Substitutions in a nanobody against bacterial ribosomal protein uS15

The target, small ribosomal subunit protein uS15: MALDTAKKQEIIAKYSRGENDTGSTEVQVALITERIKYLTDHLKTNKKDHSSRLGLLKLVGQRRRLMRYLRKVDLGRWNIIKSDMGIRN

The starting nanobody, numbered sequentially along its chain: QVQLVESGGGLVQAGGTLKLSCAASGSISSLKVMAWYRQAPGKQRELVASITKYGKPAYADSVKGRFTISKDNAENTLYLRMNSLKPEDTAVYYCKAVELRSGRYYDYWGQGTQVTVSS

Structure prediction before any mutation:
């Protein structure tokens, strides 16, 4: 299910680029990565949940597009986030 | 590196109050976020409260209105004031800190302090 508010804030605070940053590419990637982890764990015990599997594929695609954008605009930031979250191409 | 040591846990009756402390081995003013987590027997570790480097708190729904997170940058200490304690709050409470240093993120955890709330 969706992340609770307190967990979202912790993620936002960790990856934010400033006090009011709630939507930078790093934050968006981090929130998507947490949802991917949740769905991946869910599918380990619910292998026939095809709706959740489609949702997982959409999230992976969204993250790939955000990472591609980040690499284009700032390679240094891209390297930090890719390494921290273990994101592959 | 940041070392974190929790204290202030103990046995308290339902309705009681406790104040947890988490002493850091170094400055906390530059840490990205600090948080309290808890883990009850047989359950996964869960976020209780967090506080940003700018002092903005957030709380899990189960503790809103009863718990207050705060920090004192001068004393390098994170606090959790727990009021109106319930048996369901019984858990080991862990302090967490996040540092961004030299282009890498580091998560630091304390060893935990036991809180037991009797009915």
């Amino acid at each position: 299910m969706a992340l609770d508010t307190a967990k979202k804030q912790e993620i936002i605070a960790k990856y934010s680029r400033g006090e009011n940053d709630t939507g930078s590419t790093e934050v968006q990637v981090a929130l998507i990565t947490e949802r991917i982890k949740y769905l991946t764990d869910h599918l380990k015990t619910n292998k026939k949940d095809h709706s959740s599997r489609l949702g997982l594929l959409k999230l992976v695609g969204q993250r790939r597009r955000l990472m591609r954008y980040l690499r284009k605009v700032d390679l240094g930031r891209w390297n930090i986030i890719k390494s921290d979250m273990g994101i592959r191409n | 590196q940041v070392q974190l040591v929790e204290s202030g846990g103990g046995l308290v009756q339902a309705g009681g109050t406790l104040k947890l402390s988490c002493a850091a081995s170094g400055s906390i003013s530059s840490l990205k976020v600090m948080a309290w987590y808890r883990q009850a027997p047989g359950k996964q570790r869960e976020l209780v409260a967090s506080i940003t480097k700018y002092g903005k708190p957030a709380y899990a729904d189960s503790v809103k209105g009863r718990f207050t997170i705060s920090k004192d940058n001068a004393e390098n200490t994170l606090y959790l004031r727990m009021n109106s304690l319930k048996p369901e709050d019984t858990a080991v409470y862990y302090c967490k800190a996040v540092e961004l240093r030299s282009g890498r993120y580091y998560d630091y955890w304390g060893q935990g302090t036991q809180v037991t709330v009797s009915s």

All structures and outcomes here are computed predictions, and none has been confirmed by experiment.

1. Q: The baseline, meaning the best design so far, is at first the starting nanobody. In its CDR3, G103 grazes target I80, while Y105 packs against target K14, Y15, I80 and D84. What do G103L and Y105R do?
A: Predicted affinity falls steeply, and the baseline stays. No reliable pose emerges. Arginine may be a poor replacement for a ring that spans several target side chains, though leucine could share the blame.

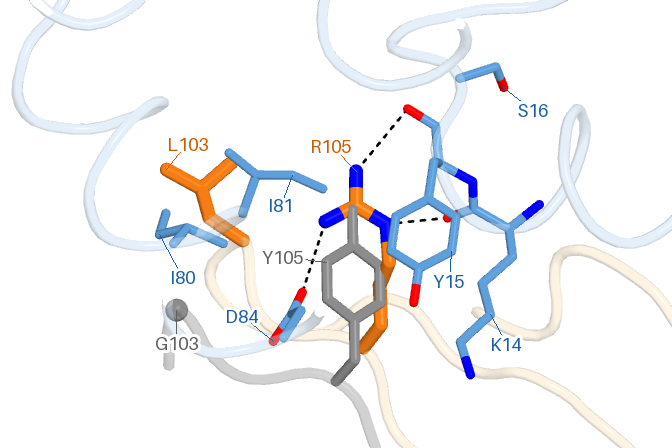
G103L and Y105R near target K14, Y15, I80 and D84, with old side chains in gray, new ones in orange and target residues in blue. Throughout, dashed lines are the polar contacts of just the one model drawn; a bond that most other predictions lack is treated as absent in the text.

2. Q: K32 in CDR1 rests on target K14 and hydrogen-bonds to the backbone of target S16. Y54 in CDR2 lies against target E19. How do K32E and Y54K fare?
A: The variant is far less likely to bind, by the model, and is dropped. Its placement is uncertain. Lysine might seem to suit target E19, but glutamate cannot donate a side-chain hydrogen bond as K32 presumably does.

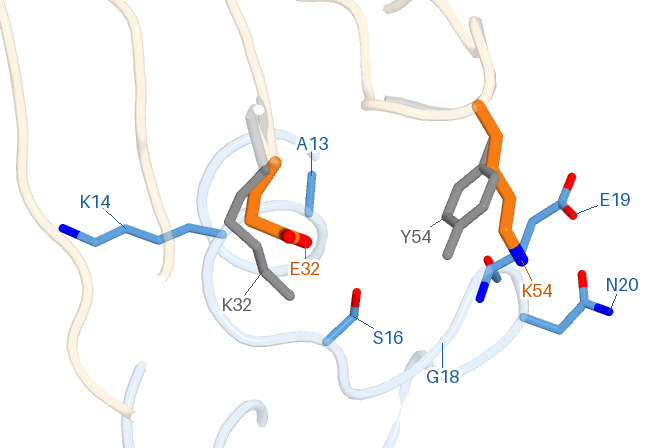
K32E and Y54K, overlaid on the baseline pose, near target K14, S16 and E19.

3. Q: Y59 in CDR2 only brushes target A6, whereas Y105 covers target K14, Y15, I80 and D84. What follows from Y59F with Y105G?
A: A large predicted loss follows, so neither is kept. The model finds no convincing complex. Removing the whole side chain at 105 seems a likelier cause than removing a peripheral hydroxyl at 59.

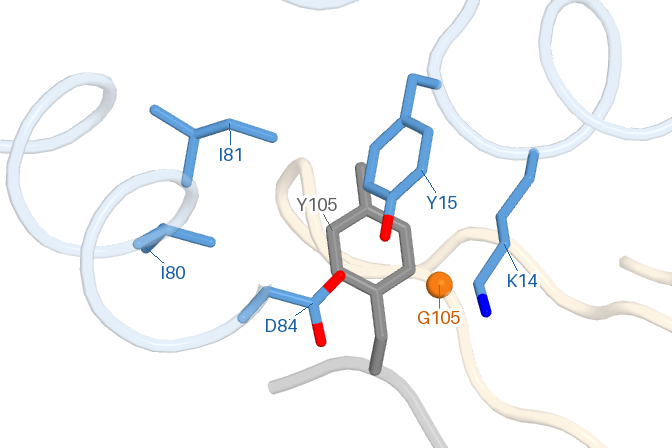
Y105G beside target K14, Y15, I80 and D84.

4. Q: T52 in CDR2 packs against target A13, and Y105 against target K14, Y15, I80 and D84. What happens with T52Q and Y105N?
A: The design is predicted to bind much more weakly and is set aside. It has no dependable pose. Asparagine probably covers too little of the tyrosine's patch, and glutamine may be too long beside target A13.

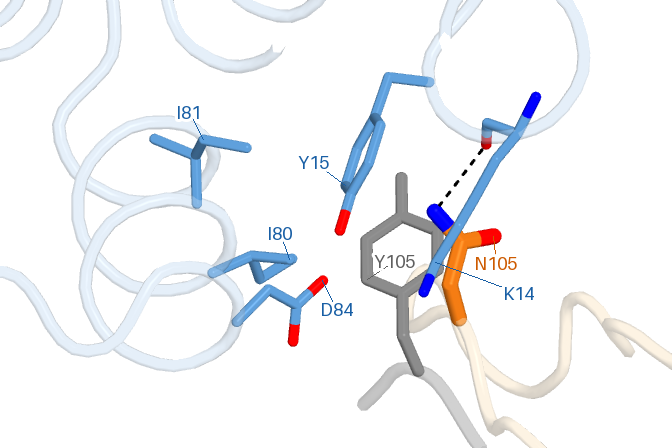
Y105N with target K14, Y15, I80 and D84 around it.

5. Q: In CDR2, S50 hydrogen-bonds to target Q9 and Y59 lightly touches target A6. What is the effect of S50Q and Y59L?
A: Predicted affinity drops sharply, leaving the baseline in place. The nanobody is not docked with confidence. Glutamine can also form hydrogen bonds, but it may not fit where serine sits close to the target helix.

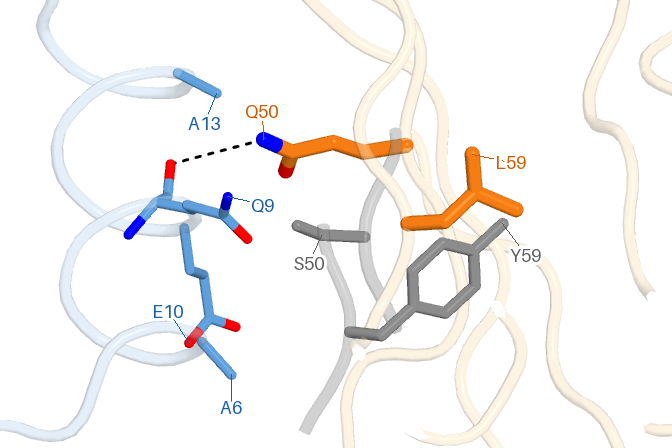
S50Q and Y59L near target A6, Q9 and E10.

6. Q: T52 sits against target A13, and G103 barely reaches target I80. How does the design respond to T52D and G103K?
A: It is predicted to bind more tightly, and both substitutions enter the baseline. D52 only skims target A13, while K103 packs on target I80. Lysine's hydrocarbon stem plausibly supplies nonpolar contact that glycine lacks, although the two effects cannot be separated.

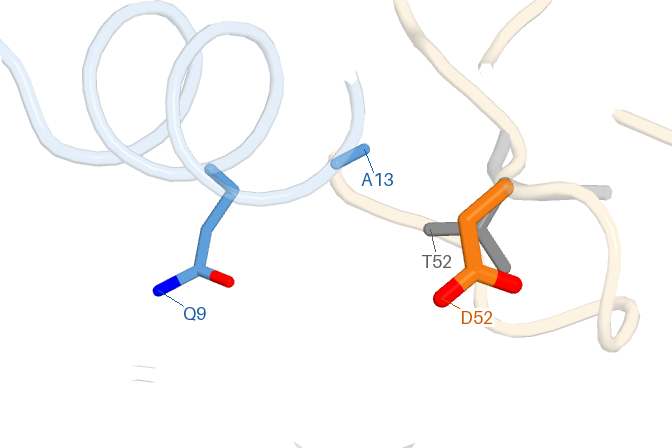
T52D next to target Q9 and A13.

7. Q: Y54 now packs on target G18 and E19 and hydrogen-bonds to the latter's backbone. D107 in CDR3 forms a salt bridge with target K14. What comes of Y54F and D107H?
A: The model rates binding as far less likely, and the pair is discarded. No pose is trustworthy. Losing both a hydroxyl and a negative charge may remove too much polar contact at once.

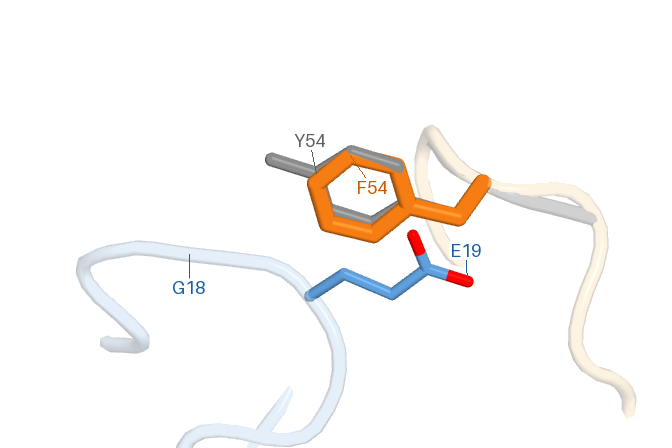
Y54F, superimposed on the baseline pose, beside target G18 and E19.

8. Q: Y54 lies along the target loop at G18 and E19, while R101 in CDR3 has no lasting target contact. What do Y54G and R101A change?
A: They bring a large predicted loss and are not carried forward. The binding mode is unresolved. Glycine leaves no side chain to meet the loop and may loosen CDR2, though an indirect role for R101 remains possible.

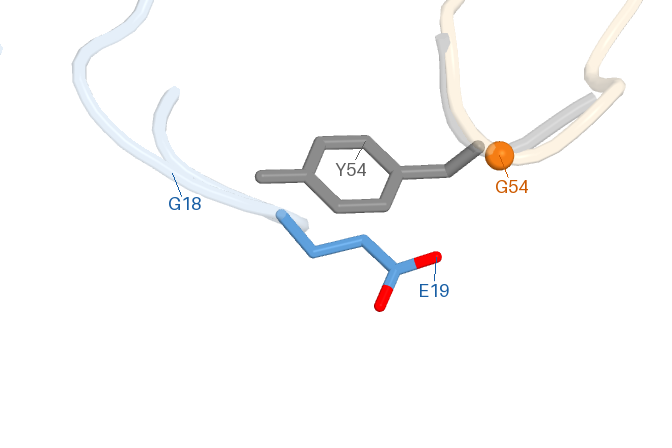
Y54G facing target G18 and E19.

9. Q: V33 in CDR1 nestles against target A13 and K14, and D107 pairs with the charge of that lysine. How do V33L and D107Y fare?
A: Predicted binding is much weaker, so the baseline holds. The model cannot settle on a complex. Leucine may crowd the helix where valine fits, and tyrosine cannot make a salt bridge.

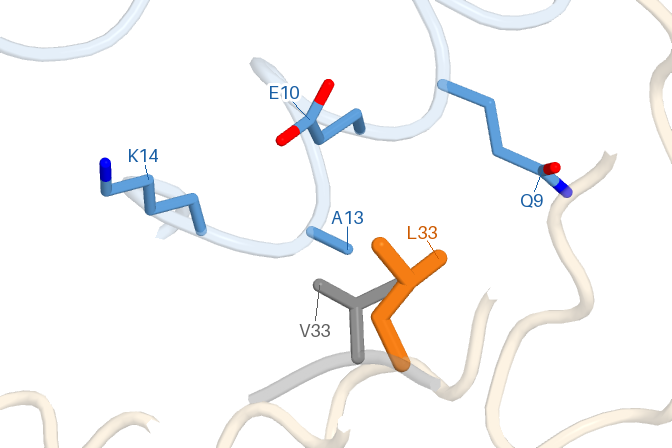
V33L near target E10, A13 and K14.

10. Q: A58 in CDR2 packs on target Q9, and L100 in CDR3 grazes target I80. What results from A58K and L100H?
A: Predicted affinity falls, and both are rejected. K58 touches target A6 and Q9, and binder S50 and the backbone of binder K56 gain hydrogen bonds to target Q9. However, H100 makes no consistent contact, and binder D61 approaches the like-charged target D4. These costs may outweigh the added contacts.

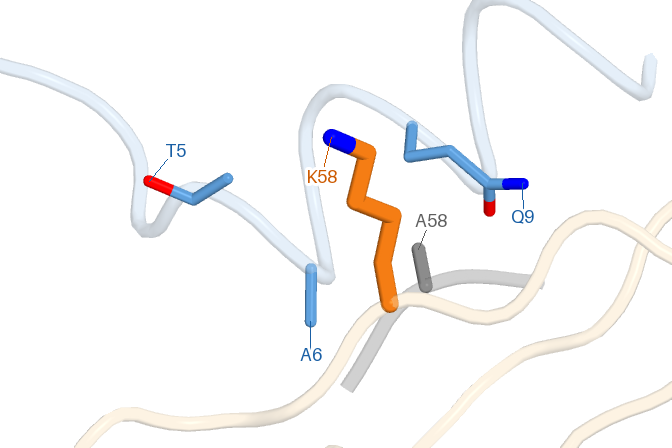
A58K beside target T5, A6 and Q9.

11. Q: V33 contacts target A13 and K14, and Y54 contacts target G18 and E19. What happens when V33I accompanies Y54G?
A: By the model, the variant is much less likely to bind, and it is dropped. No credible pose appears. Y54G also features in the loss at step 8, so this says little about isoleucine alone.

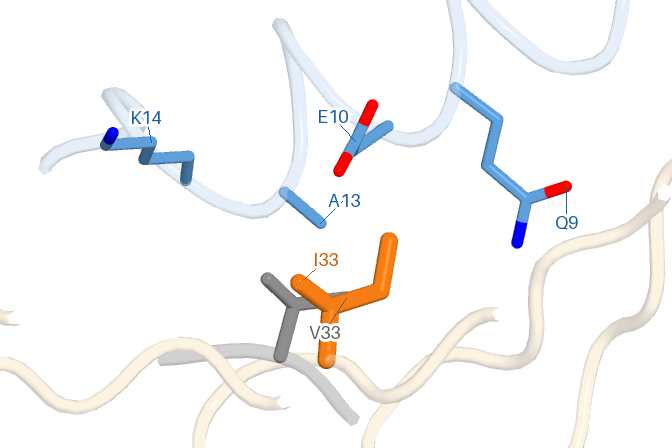
V33I against target E10, A13 and K14.

12. Q: Y54 packs on target G18 and E19, with a hydrogen bond to the E19 backbone, while L100 just reaches target I80. What do Y54N and L100F do?
A: Predicted affinity is about unchanged, and the baseline is retained. N54 barely meets target E19, but F100 packs on target I80. New nonpolar contact may offset the lost loop contact. Evidently the model does not strictly require tyrosine at 54.

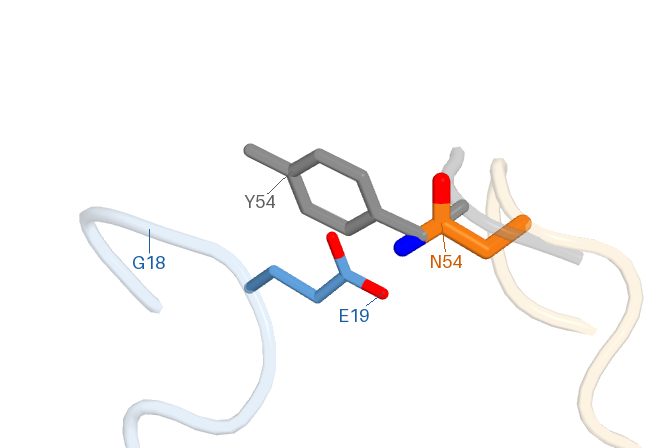
Y54N next to target G18 and E19.

13. Q: K96 in CDR3 forms a salt bridge with target E10, though it also lies near the positive target K7. Y105 spans target K14, Y15, I80 and D84. How do K96H and Y105L fare?
A: The predicted loss is large, and neither is kept. H96 hardly touches target E10, and framework Y37 loses its hydrogen bond and packing there. L105 keeps its other partners but not target K14. Binder L100 gains packing on target I80, while binder D107 nears the like-charged target D84. A weaker hold on target E10 and K14 is the probable cause.

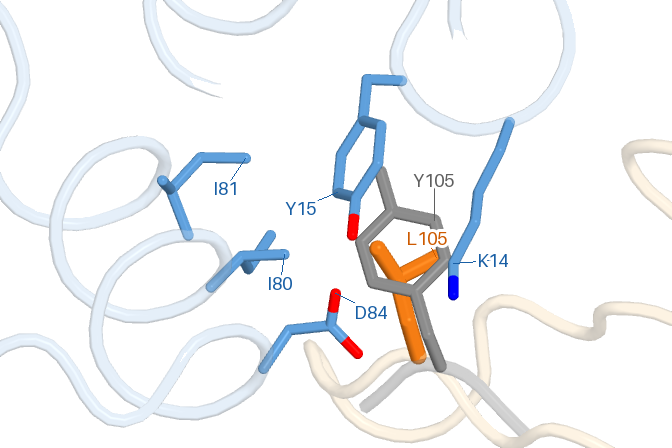
Y105L among target K14, Y15, I80 and D84.

14. Q: Y54 meets target G18 and E19, and V98 in CDR3 packs on target K14. What follows from Y54N with V98R?
A: The design is predicted to bind far more weakly and is discarded. Its pose is undetermined. Step 12 tolerates Y54N, albeit with L100F, so suspicion falls on arginine, which would put bulk and positive charge against a target lysine.

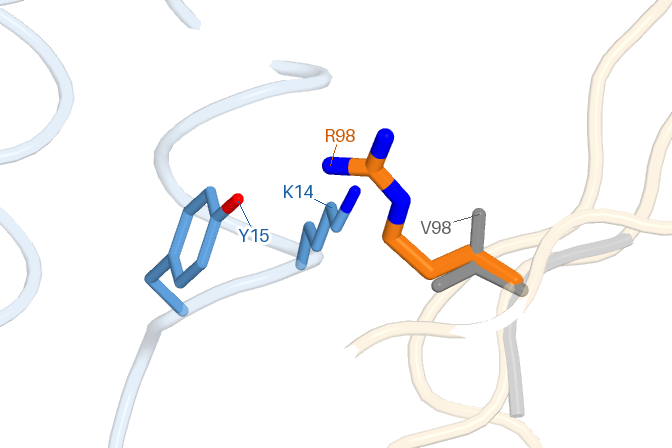
V98R, placed on the baseline pose, near target K14 and Y15.

15. Q: A58 rests on target Q9, and S102 in CDR3 has no steady partner on the target. What is the effect of A58G and S102R?
A: Predicted affinity rises, and both join the baseline. G58 only brushes target Q9, and R102 makes no regular contact. Binder D52 now packs on target A13, while binder D107 loses its salt bridge to target K14. These contacts do not readily explain the gain.

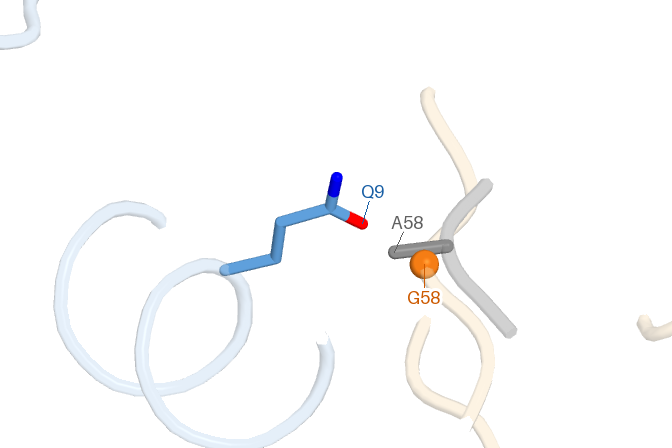
A58G beside target Q9.

16. Q: In CDR1, V33 packs on target A13 and K14, and A35 lightly touches target E10. What do V33I and A35I produce?
A: They produce a large predicted loss, so the baseline stands. I35 packs on target E10 and binder D107 regains its salt bridge, but I33 loses target K14. Binder S50 and D52 also lose their packing on target E10 and A13, respectively. The extra bulk probably props the nanobody away from the helix.

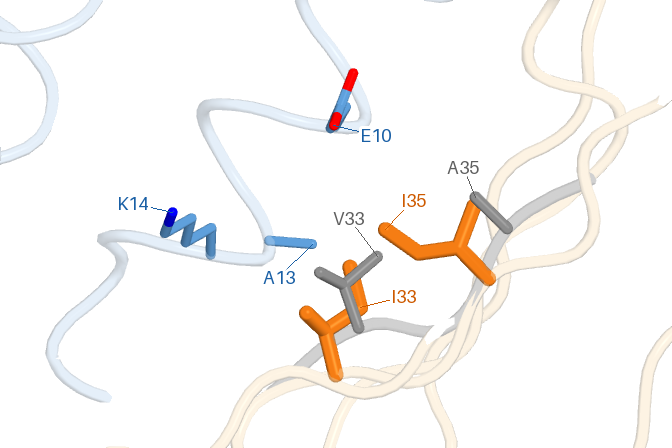
V33I and A35I near target E10, A13 and K14.

17. Q: K32 packs on target K14 and hydrogen-bonds to the target S16 backbone. Y105 now adds a hydrogen bond to the target K14 backbone to its usual packing. How do K32I and Y105F fare?
A: Binding becomes far less likely, by the model, and the pair is dropped. There is no reliable pose. Neither new side chain can form a hydrogen bond, so two links to the target backbone are probably lost together.

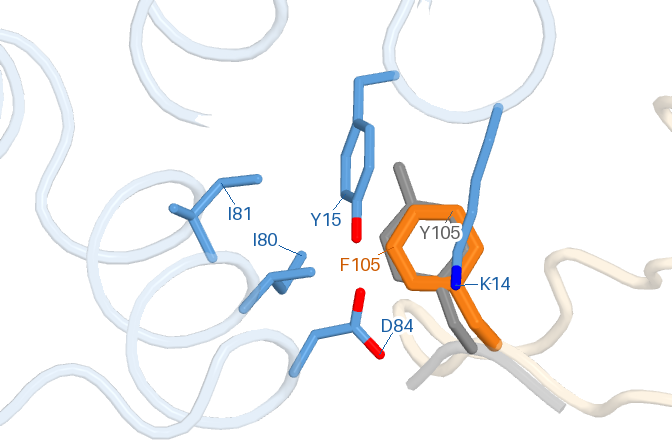
Y105F beside target K14, Y15, I80 and D84.

18. Q: D52 packs on target A13, and Y59 skims target A6 and Q9. What happens with D52E and Y59R?
A: Predicted affinity falls a long way, and the baseline is unchanged. The model cannot place the nanobody confidently. As with glutamine in step 4, a longer side chain at 52 may not fit, but arginine could also contribute.

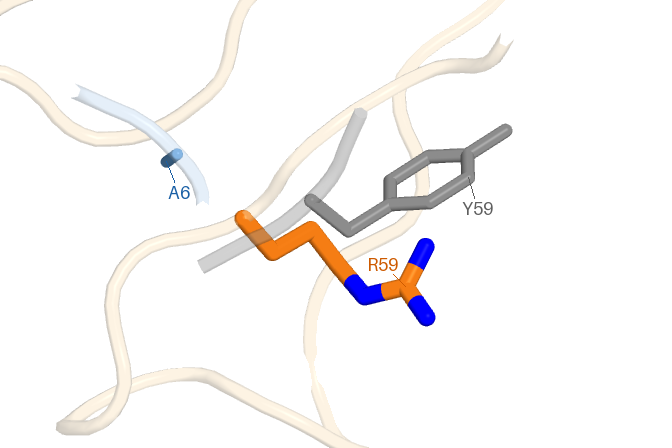
Y59R near target A6.

19. Q: S50 now packs on target E10, while Y59 barely contacts target A6 and Q9. What results from S50A and Y59I?
A: The variant is predicted to bind more tightly and becomes the baseline. A50 keeps the contact with target E10, and I59 grazes target T5 and A6. Binder V33 gains packing on target E10, and binder D61 forms a backbone hydrogen bond with target D4 despite their like charges. The nanobody may be seated more snugly, though neither substitution can be credited alone.

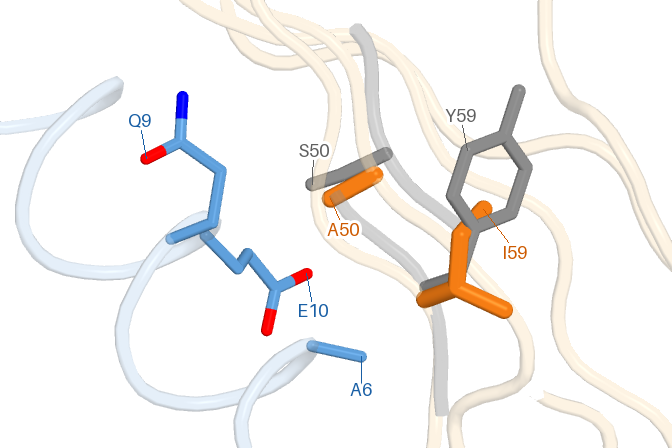
S50A and Y59I near target A6, Q9 and E10.

The best design overall comes from step 19 and carries S50A, T52D, A58G, Y59I, S102R and G103K. It has a confidently modelled interface and is predicted to bind far more tightly than the start.

Its sequence: QVQLVESGGGLVQAGGTLKLSCAASGSISSLKVMAWYRQAPGKQRELVAAIDKYGKPGIADSVKGRFTISKDNAENTLYLRMNSLKPEDTAVYYCKAVELRRKRYYDYWGQGTQVTVSS

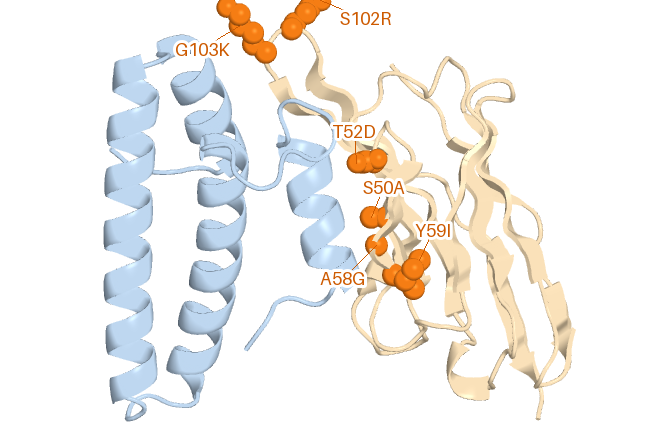
The whole final complex, with the target in pale blue, the binder in pale orange and side chains that differ from the start as orange spheres.

What does this target want from a binder? Substitutions come in pairs throughout, so preferences at single positions are inferences. The predictions favor a firm hold on target E10 and K14. Target E10 takes a salt bridge from binder K96 and a hydrogen bond from binder Y37. Target K14 is packed by binder K32, V33, V98 and Y105, with K32 also bonding to the target S16 backbone. Tyrosine at 105 offers both a broad ring and a hydroxyl, reaching target Y15, I80 and D84, and every variant replacing it shows a large predicted loss.

Along the helix from target A6 to K14, where binder L47 also packs, the predictions favor compact side chains: valine at 33, alanine at 35 and 50, aspartate at 52 and glycine at 58. At the edges, binder D61 and K64 hydrogen-bond to target T5, and binder K103 supplies packing on target I80. Binder Y54 suits the target loop at G18 and E19, although asparagine is tolerated alongside F100.

The predictions argue against adding bulk along that helix, placing arginine at 98 beside target K14, or removing the polar groups of binder K32, K96 and Y105. Extra contacts are no guarantee of a predicted gain, and even the D107 salt bridge is expendable when the rest of the interface appears to fit well.